The target is a DUF736 domain-containing protein from Rhodospirillales.

Target sequence: MNVLNFDEKFTSANGKFETLDFGIDIELHAIPENWKSGKPPVGDENGPGRPAFDVFGAGRRGAVKIGAAWIKEIKRGDNAGKKFLTMTLDDPSFHMSLNLTAWELKAGTYEIKWERPRRAGANAAA

Starting minibinder sequence: HLSRREKAREELRFIVEFLAGMNLSPKEARLAPIMLFYVRRAARRSDLQMGVDVMEFYKDSFPGLSEEVIAELRRRFLGQ

The predicted pose of the binder on its target:
């Protein structure tokens, strides 16, 4: 199951992302310089803000940074106040960058989702 | 006279040796590589305030290590 399991402080998570052809074990860790007084940066519909986490994959010699994750808060509708994650992952071993979201299933557990881009232009990675 | 790569390696070696000289709890041992990642980033940028911020962020996870690491990080970045 493609999920992230966060610690109680919401400062780290472990998870897996598996597809038909490959799977990666990932860890999220808070980026200390982007958190203030123990609180993460949170974006909204107007922009992502600063990333809250670095994303690490399992390398031969330990964790390797492969991307970043942002926290966004929904401002309107039935889900107002709820937070979700967006993630961008890239590594020389990838054919192209991965753009993922993660949505809360239950307290501390987020489901990782991938959606095929509809009309996105070329260079999504950065 | 040290290159940028040699300076970064020397600072990492000091922090690794410092941690290796202490008995880390299992929780501390799991977090140590991540803290080192951010300490190394601060060192590569020659950013003392960033390094102090990293240490403050992790101080509750490394109670005995954070004070000693912060003190040594300040000494190294202040050019003493």
């Amino acid at each position: 199951m493609n999920v992230l399991n966060f610690d109680e402080k919401f400062t780290s998570a472990n998870g897996k992302f598996e597809t038909l052809d490959f799977g990666i074990d990932i860890e999220l860790h808070a980026i200390p310089e982007n958190w203030k007084s123990g609180k993460p940066p949170v974006g909204d519909e107007n922009g992502p803000g600063r990333p809250a986490f670095d994303v690490f994959g399992a390398g031969r010699r330990g964790a390797v940074k492969i991307g970043a994750a942002w926290i966004k808060e929904i401002k309107r509708g039935d889900n107002a106040g709820k937070k979700f994650l967006t993630m961008t992952l890239d590594d020389p071993s990838f054919h192209m960058s991965l753009n993922l979201t993660a949505w809360e299933l239950k307290a501390g557990t987020y489901e990782i989702k991938w959606e095929r881009p509809r009309r996105a232009g070329a260079n999504a990675a950065a | 006279h040290l290159s940028r790569r040699e300076k970064a390696r020397e600072e990492l070696r000091f922090i690794v040796e410092f941690l290796a000289g202490m008995n880390l709890s299992p929780k501390e041992a799991r977090l140590a590589p991540i803290m080192l990642f951010y300490v190394r980033r601060a060192a590569r940028r020659s950013d003392l305030q960033m390094g102090v911020d990293v240490m403050e962020f992790y101080k509750d996870s490394f109670p005995g290590l954070s004070e000693e690491v912060i003190a040594e990080l300040r000494r190294r970045f202040l050019g003493q």

All structures here, and all effects of a change on binding, are computed rather than measured.

## Trial 1: F37H and F57Y

Due to F37H and F57Y, the predicted interaction is severely undermined. In the starting binder, Phe37 on helix 2 rests against target Phe56 and Lys65, while Phe57 on helix 3 meets target Ala30, Pro32 and Trp35. The variant cannot be placed reliably on the target. Both new rings are more polar and may suit these largely nonpolar contacts less well, though their effects cannot be separated. The starting sequence remains the working design.

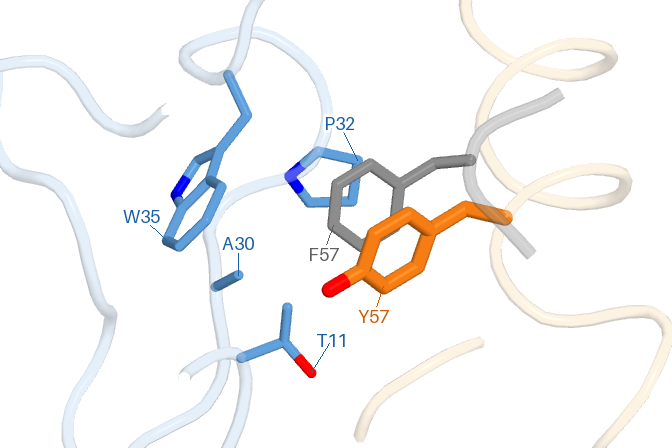
F57Y near target Thr11, Ala30, Pro32 and Trp35, with the old side chain in gray, the new one in orange and target residues in blue. Dashes in these pictures mark polar contacts in a single prediction; the description keeps to bonds found in a majority of the models.

## Trial 2: I34V, R41Q and F57I

According to the prediction, I34V, R41Q and F57I make the binder much worse at holding the target. In the working design, Ile34 on helix 2 touches target His29 and Phe56, and Arg41, two turns along, forms salt bridges with target Glu33 and Asp54. The variant has no dependable bound structure. It gives up a methyl group, a positive charge and an aromatic ring at once, and any of these could matter.

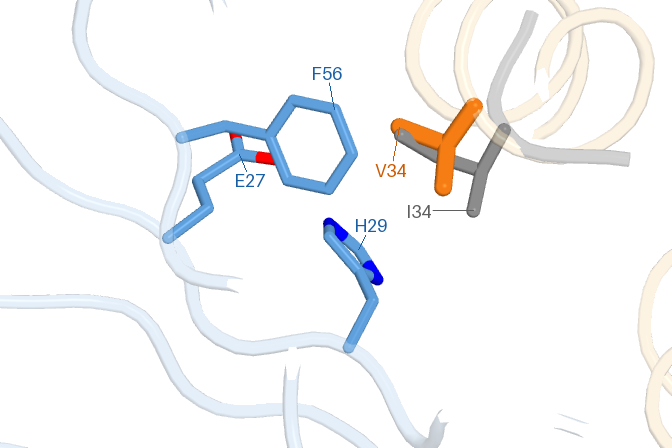
I34V beside target Glu27, His29 and Phe56.

## Trial 3: I34V, R41H and V54W

Consider I34V, R41H and V54W, which together greatly worsen predicted binding. Binder Val54, on helix 3, normally sits against target Pro32. No convincing complex emerges, so the reasons are inferred: tryptophan may be too bulky there, and a short, mostly neutral histidine is unlikely to replace the salt bridges of binder Arg41.

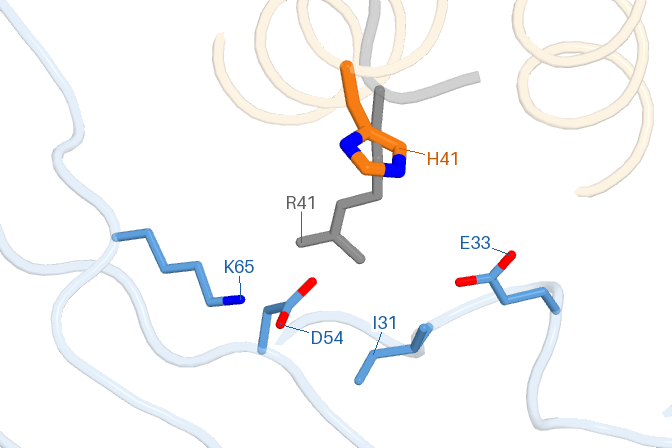
R41H among target Ile31, Glu33, Asp54 and Lys65.

## Trial 4: F57V

With F57V, the modelled interface is likely far worse than that of the working design. This substitution alone leaves the binder without a reliable placement. A small, branched valine probably cannot cover the surface that phenylalanine spans across target Ala30, Pro32 and Trp35.

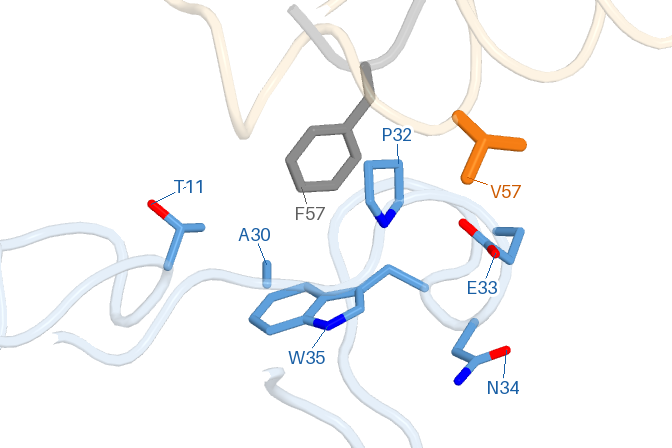
F57V, with the variant laid onto the earlier design's pose, near target Ala30, Pro32 and Trp35.

## Trial 5: H1S, F14Y and P63S

Following H1S, F14Y and P63S, the target is predicted to be bound far better than by the working design. Binder positions 1 and 63 lie in loops and position 14 in helix 1. None makes a lasting contact with the target before or after, so contacts do not explain the gain. An effect on the binder's own fold is possible, but no single substitution can be credited. All three enter the working design.

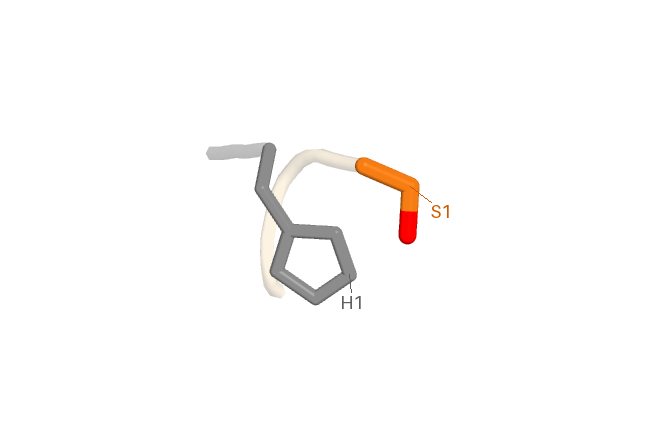
H1S, with the old binder laid onto the new pose and no target residue close enough to draw.

## Trial 6: M55V

There is reason to expect that M55V makes binding to the target stronger. Although it follows the interface residue Val54 in binder helix 3, position 55 does not steadily touch the target as either methionine or valine. The smaller, less flexible side chain may alter how the binder's helices fit together. M55V is carried forward.

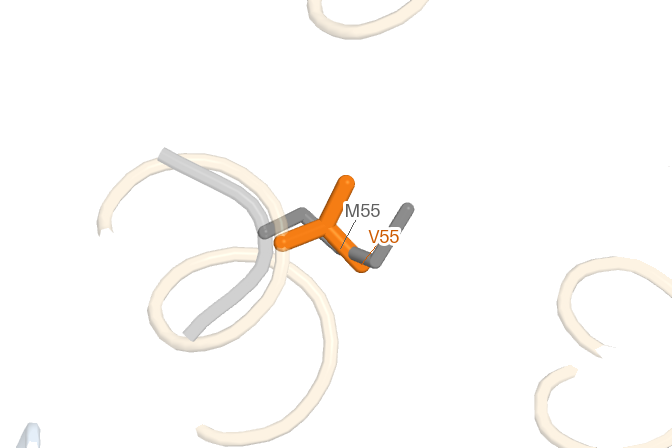
M55V, with no target residue near enough to show.

## Trial 7: F37L and Y38A

Due to F37L and Y38A, the modelled interaction is badly weakened. Binder Tyr38, on helix 2, lies against target Ile31, Pro32 and Asp54 and hydrogen-bonds to that aspartate. Alanine has neither the ring nor the hydroxyl, and leucine at binder position 37 removes the ring facing target Phe56 and Lys65. Losing two neighbouring aromatics plausibly explains why no clear binding mode is found.

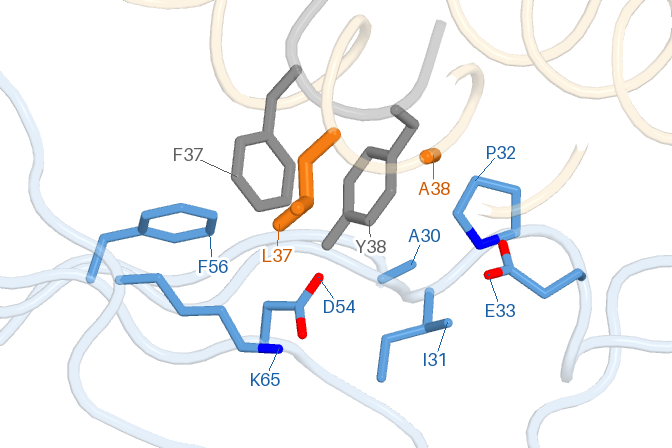
Y38A and F37L with target Ile31, Pro32, Asp54, Phe56 and Lys65.

## Trial 8: I34V, E67D and V69D

According to the prediction, I34V, E67D and V69D leave the binder about as good at holding the target as before. At this stage binder Ile34 touches only target His29, and valine does the same. Binder positions 67 and 69, in helix 4, stay off the interface. Binder Phe37 loses its contact with target Lys65 at no evident net cost. The substitutions are not adopted.

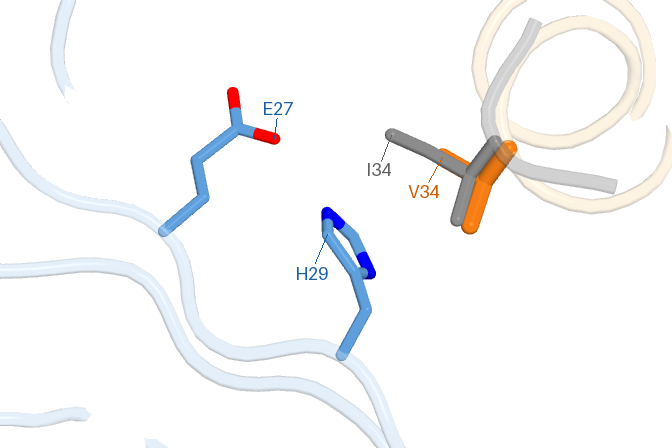
I34V next to target Glu27 and His29.

## Trial 9: R41K, F57P and Y58R

Consider R41K, F57P and Y58R, which sharply worsen computed binding. Lysine keeps the charge of binder Arg41 but lacks the broad guanidinium group that pairs with target Glu33 and Asp54. Proline removes the binder's Phe57 ring and may distort helix 3, while Y58R puts a charge where tyrosine only grazed target Ala30 and Pro32. The variant's position on the target is too uncertain to tell these causes apart.

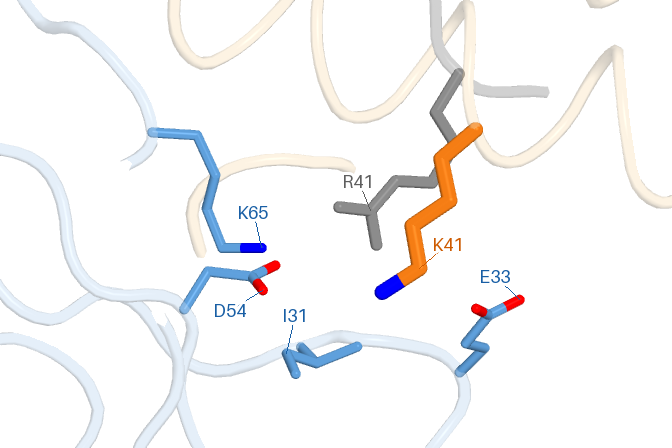
R41K with target Ile31, Glu33, Asp54 and Lys65.

## Trial 10: Y38R and F57V

With Y38R and F57V, the predicted interface is likely much poorer than the working design's. Both binder rings that meet target Pro32 are gone, and no trustworthy complex results. F57V was already very damaging alone, so this says little about arginine at position 38.

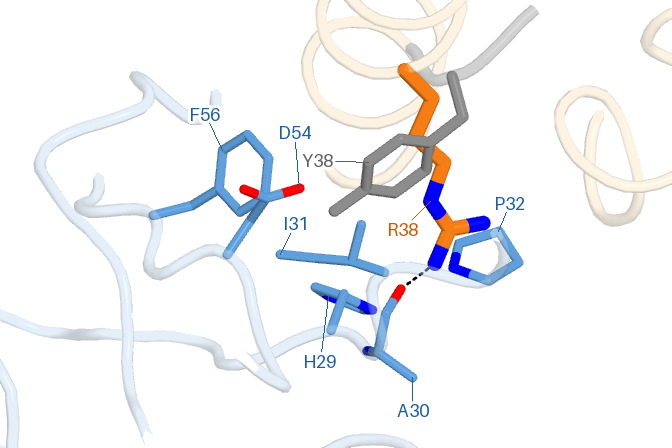
Y38R near target His29, Ile31, Pro32, Asp54 and Phe56.

## Trial 11: E6R and E10A

Following E6R and E10A, the target is expected to be held better than by the working design. Neither position, both in binder helix 1, has a persistent target contact before or after. Removing two negative charges and adding a positive one might ease the approach to the target's acidic residues or change the helix's stability, but the contacts offer no explanation. Both substitutions join the working design.

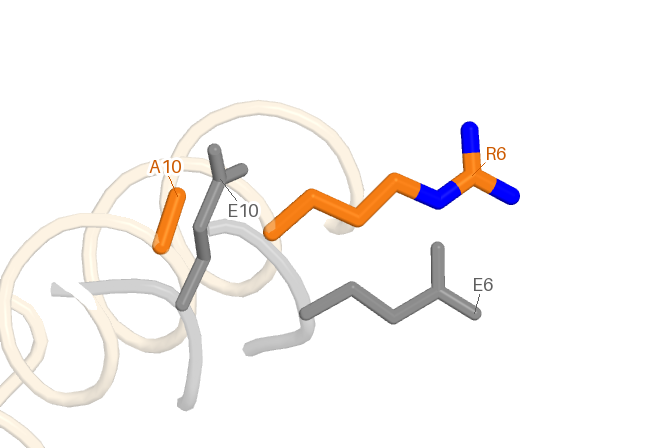
E6R and E10A, with no target residue within drawing range.

## Trial 12: I34V and L48P

There is reason to expect that I34V and L48P make binding weaker. Ile34 in the current working design reaches both His29 and Phe56 of the target, whereas the shorter valine reaches only His29. Binder Phe37 also parts from target Lys65. Binder position 48 is off the interface, but proline could disturb helix 3, so either substitution may be responsible.

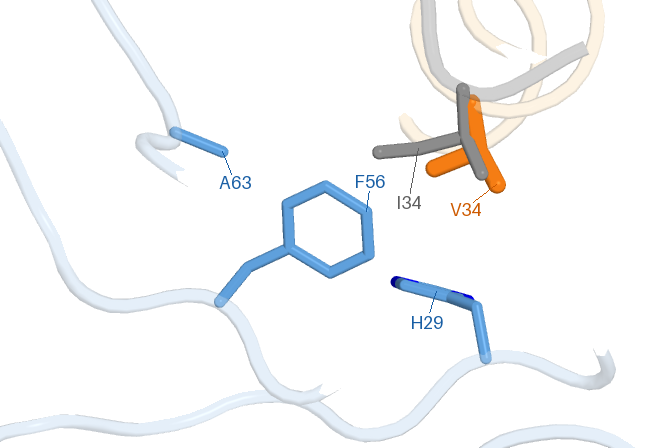
I34V facing target His29, Phe56 and Ala63.

## Trial 13: I34V, V39I and S61N

Due to I34V, V39I and S61N, the computed interaction is undermined. Binder Val34 again misses target Phe56, while positions 39 in helix 2 and 61 in helix 3 have no steady target partner in either form. Two other contacts disappear: binder Phe37 with target Lys65, and the salt bridge from binder Arg41 to target Glu33. Together these losses suggest that helix 2 sits less snugly.

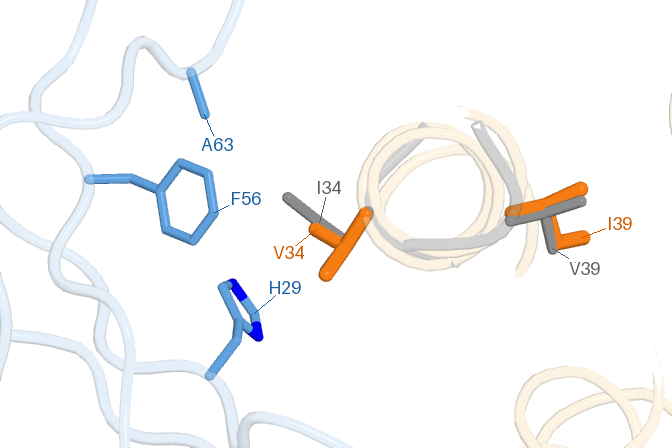
I34V and V39I with target His29, Phe56 and Ala63.

## Trial 14: R4E and I34V

According to the prediction, R4E and I34V make the binder worse at holding the target. Binder position 34 loses target Phe56 and binder Phe37 loses target Lys65, although binder Phe57 gains a contact with target Thr11. R4E, in helix 1, is outside the interface. It makes that helix more negative, the reverse of trial 11, but its own effect is not isolated.

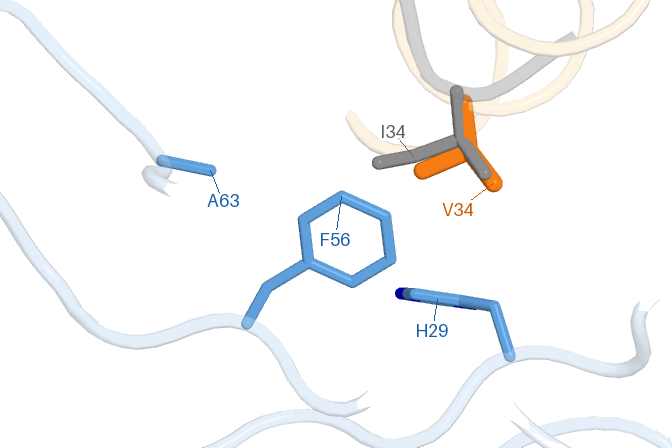
I34V alongside target His29, Phe56 and Ala63.

## Trial 15: E67D

With E67D, the modelled interface is likely worse than that of the working design. Neither acid at this helix 4 position engages the target, yet binder Phe37 loses touch with target Lys65. That loss also occurred in trial 8 without a net penalty, so it is a weak explanation. Aspartate favors helices less than glutamate does, a cost that the different sequence in trial 8 may have masked.

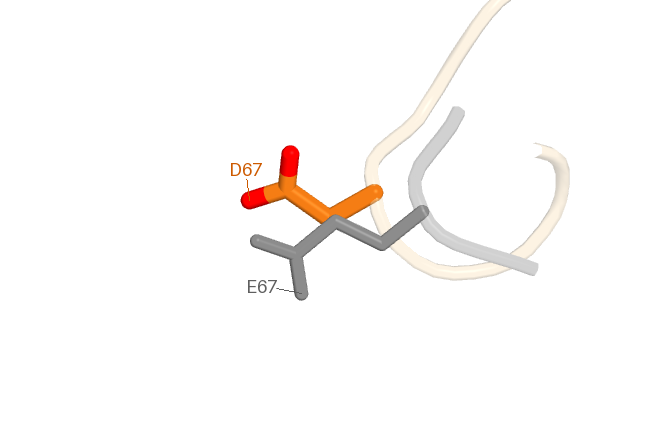
E67D, with no target residue close enough to appear.

## Trial 16: I34V, S46G and L73V

Following I34V, S46G and L73V, the target is predicted to be bound far less well than by the working design. The lost contacts are familiar: binder position 34 with target Phe56, and binder Phe37 with target Lys65. These accompanied milder setbacks earlier and do not explain the size of this one. Glycine in a loop and a smaller side chain in helix 4, both off the interface, may loosen the binder's fold.

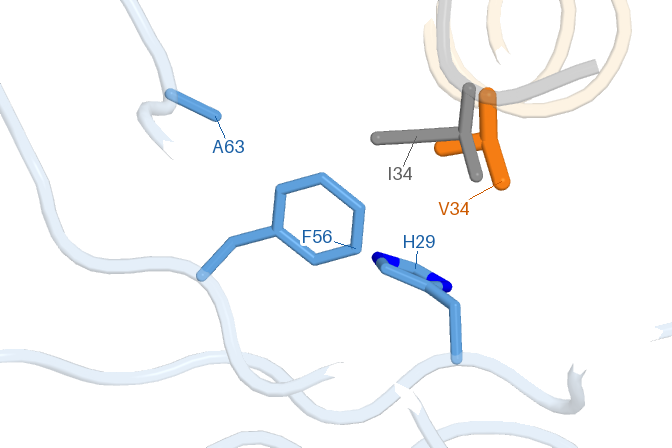
I34V near target His29, Phe56 and Ala63.

## Trial 17: R41G

There is reason to expect that R41G makes binding much weaker. Glycine loses both salt bridges, to target Glu33 and Asp54, and binder Tyr38 no longer presses against Asp54. Arginine's attraction to the two acids appears to outweigh any repulsion from nearby target Lys65. Glycine may also destabilize helix 2.

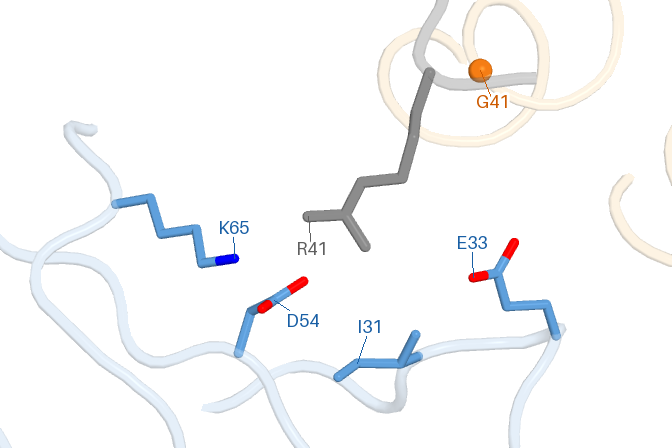
R41G amid target Ile31, Glu33, Asp54 and Lys65.

## Trial 18: L31F, Y38F and F57L

Due to L31F, Y38F and F57L, the predicted interaction is greatly weakened. In binder helix 2, position 31 gives up its glancing contact with target His29. Binder Phe38 lies along target His29, Ala30, Ile31 and Pro32, but it leaves target Asp54 and has no hydroxyl for the hydrogen bond. Binder Leu57 keeps the same three partners as phenylalanine, and binder Tyr58 gains a hydrogen bond to the backbone of target Ala30. The missing hydroxyl and the smaller side chain at 57 are plausible causes, though neither substitution is tested alone.

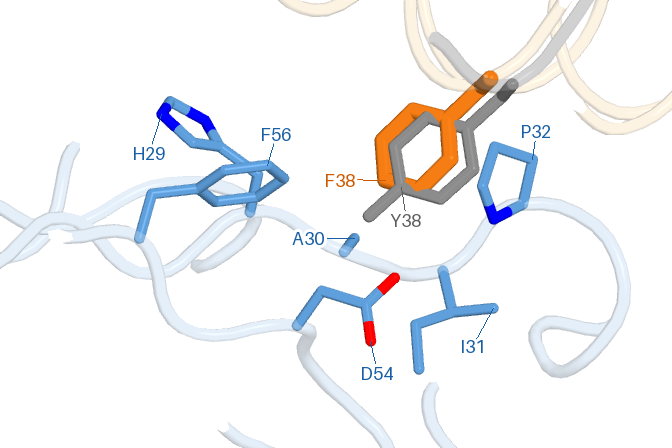
Y38F with target His29, Ala30, Ile31, Pro32, Asp54 and Phe56.

## The final design

The best design overall is the working design from trial 11. It carries H1S, E6R, E10A, F14Y, M55V and P63S, has a confidently modelled interface, and is predicted to bind far better than the starting design.

Final sequence: SLSRRRKARAELRYIVEFLAGMNLSPKEARLAPIMLFYVRRAARRSDLQMGVDVVEFYKDSFSGLSEEVIAELRRRFLGQ

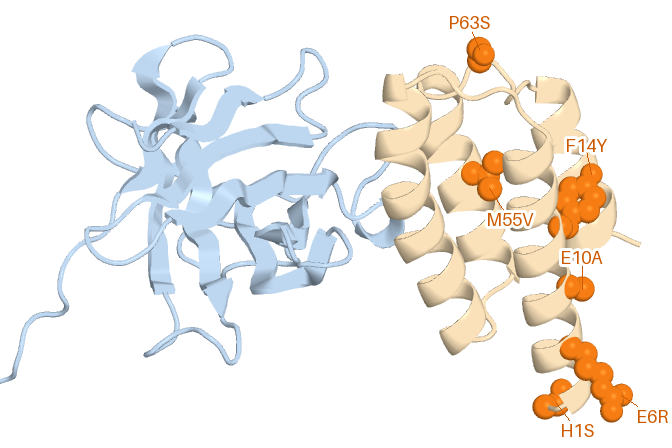
The whole final complex, with the target in pale blue, the binder in pale orange and side chains that differ from the start as orange spheres.

## What this target wants from a binder

The predictions favor nonpolar cover for target Ala30, Ile31, Pro32 and Trp35, supplied by binder Tyr38, Val54 and Phe57, together with positive charge facing target Glu33 and Asp54. The clearest evidence, from single substitutions, supports a large aromatic side chain at binder position 57 and an arginine at 41 that bridges both acids.

Combined substitutions suggest, less firmly, keeping binder Tyr38 for its hydrogen bond to target Asp54, binder Phe37 against target Phe56 and Lys65, and binder Ile34 for its reach to both target His29 and Phe56. Three untested binder residues complete the final interface: Arg45 forms a salt bridge with target Glu33, Met50 leans on that same glutamate, and Asp60 makes a salt bridge with target Lys9 that is absent at the start.

All the predicted gains come from positions without steady target contacts. The predictions therefore favor preserving the binding face of helices 2 and 3 while varying the scaffold around it. They argue against shrinking the interface aromatics, making them more polar or removing binder Arg41, and, more tentatively, against scaffold changes that could loosen the fold, such as proline or aspartate in a helix.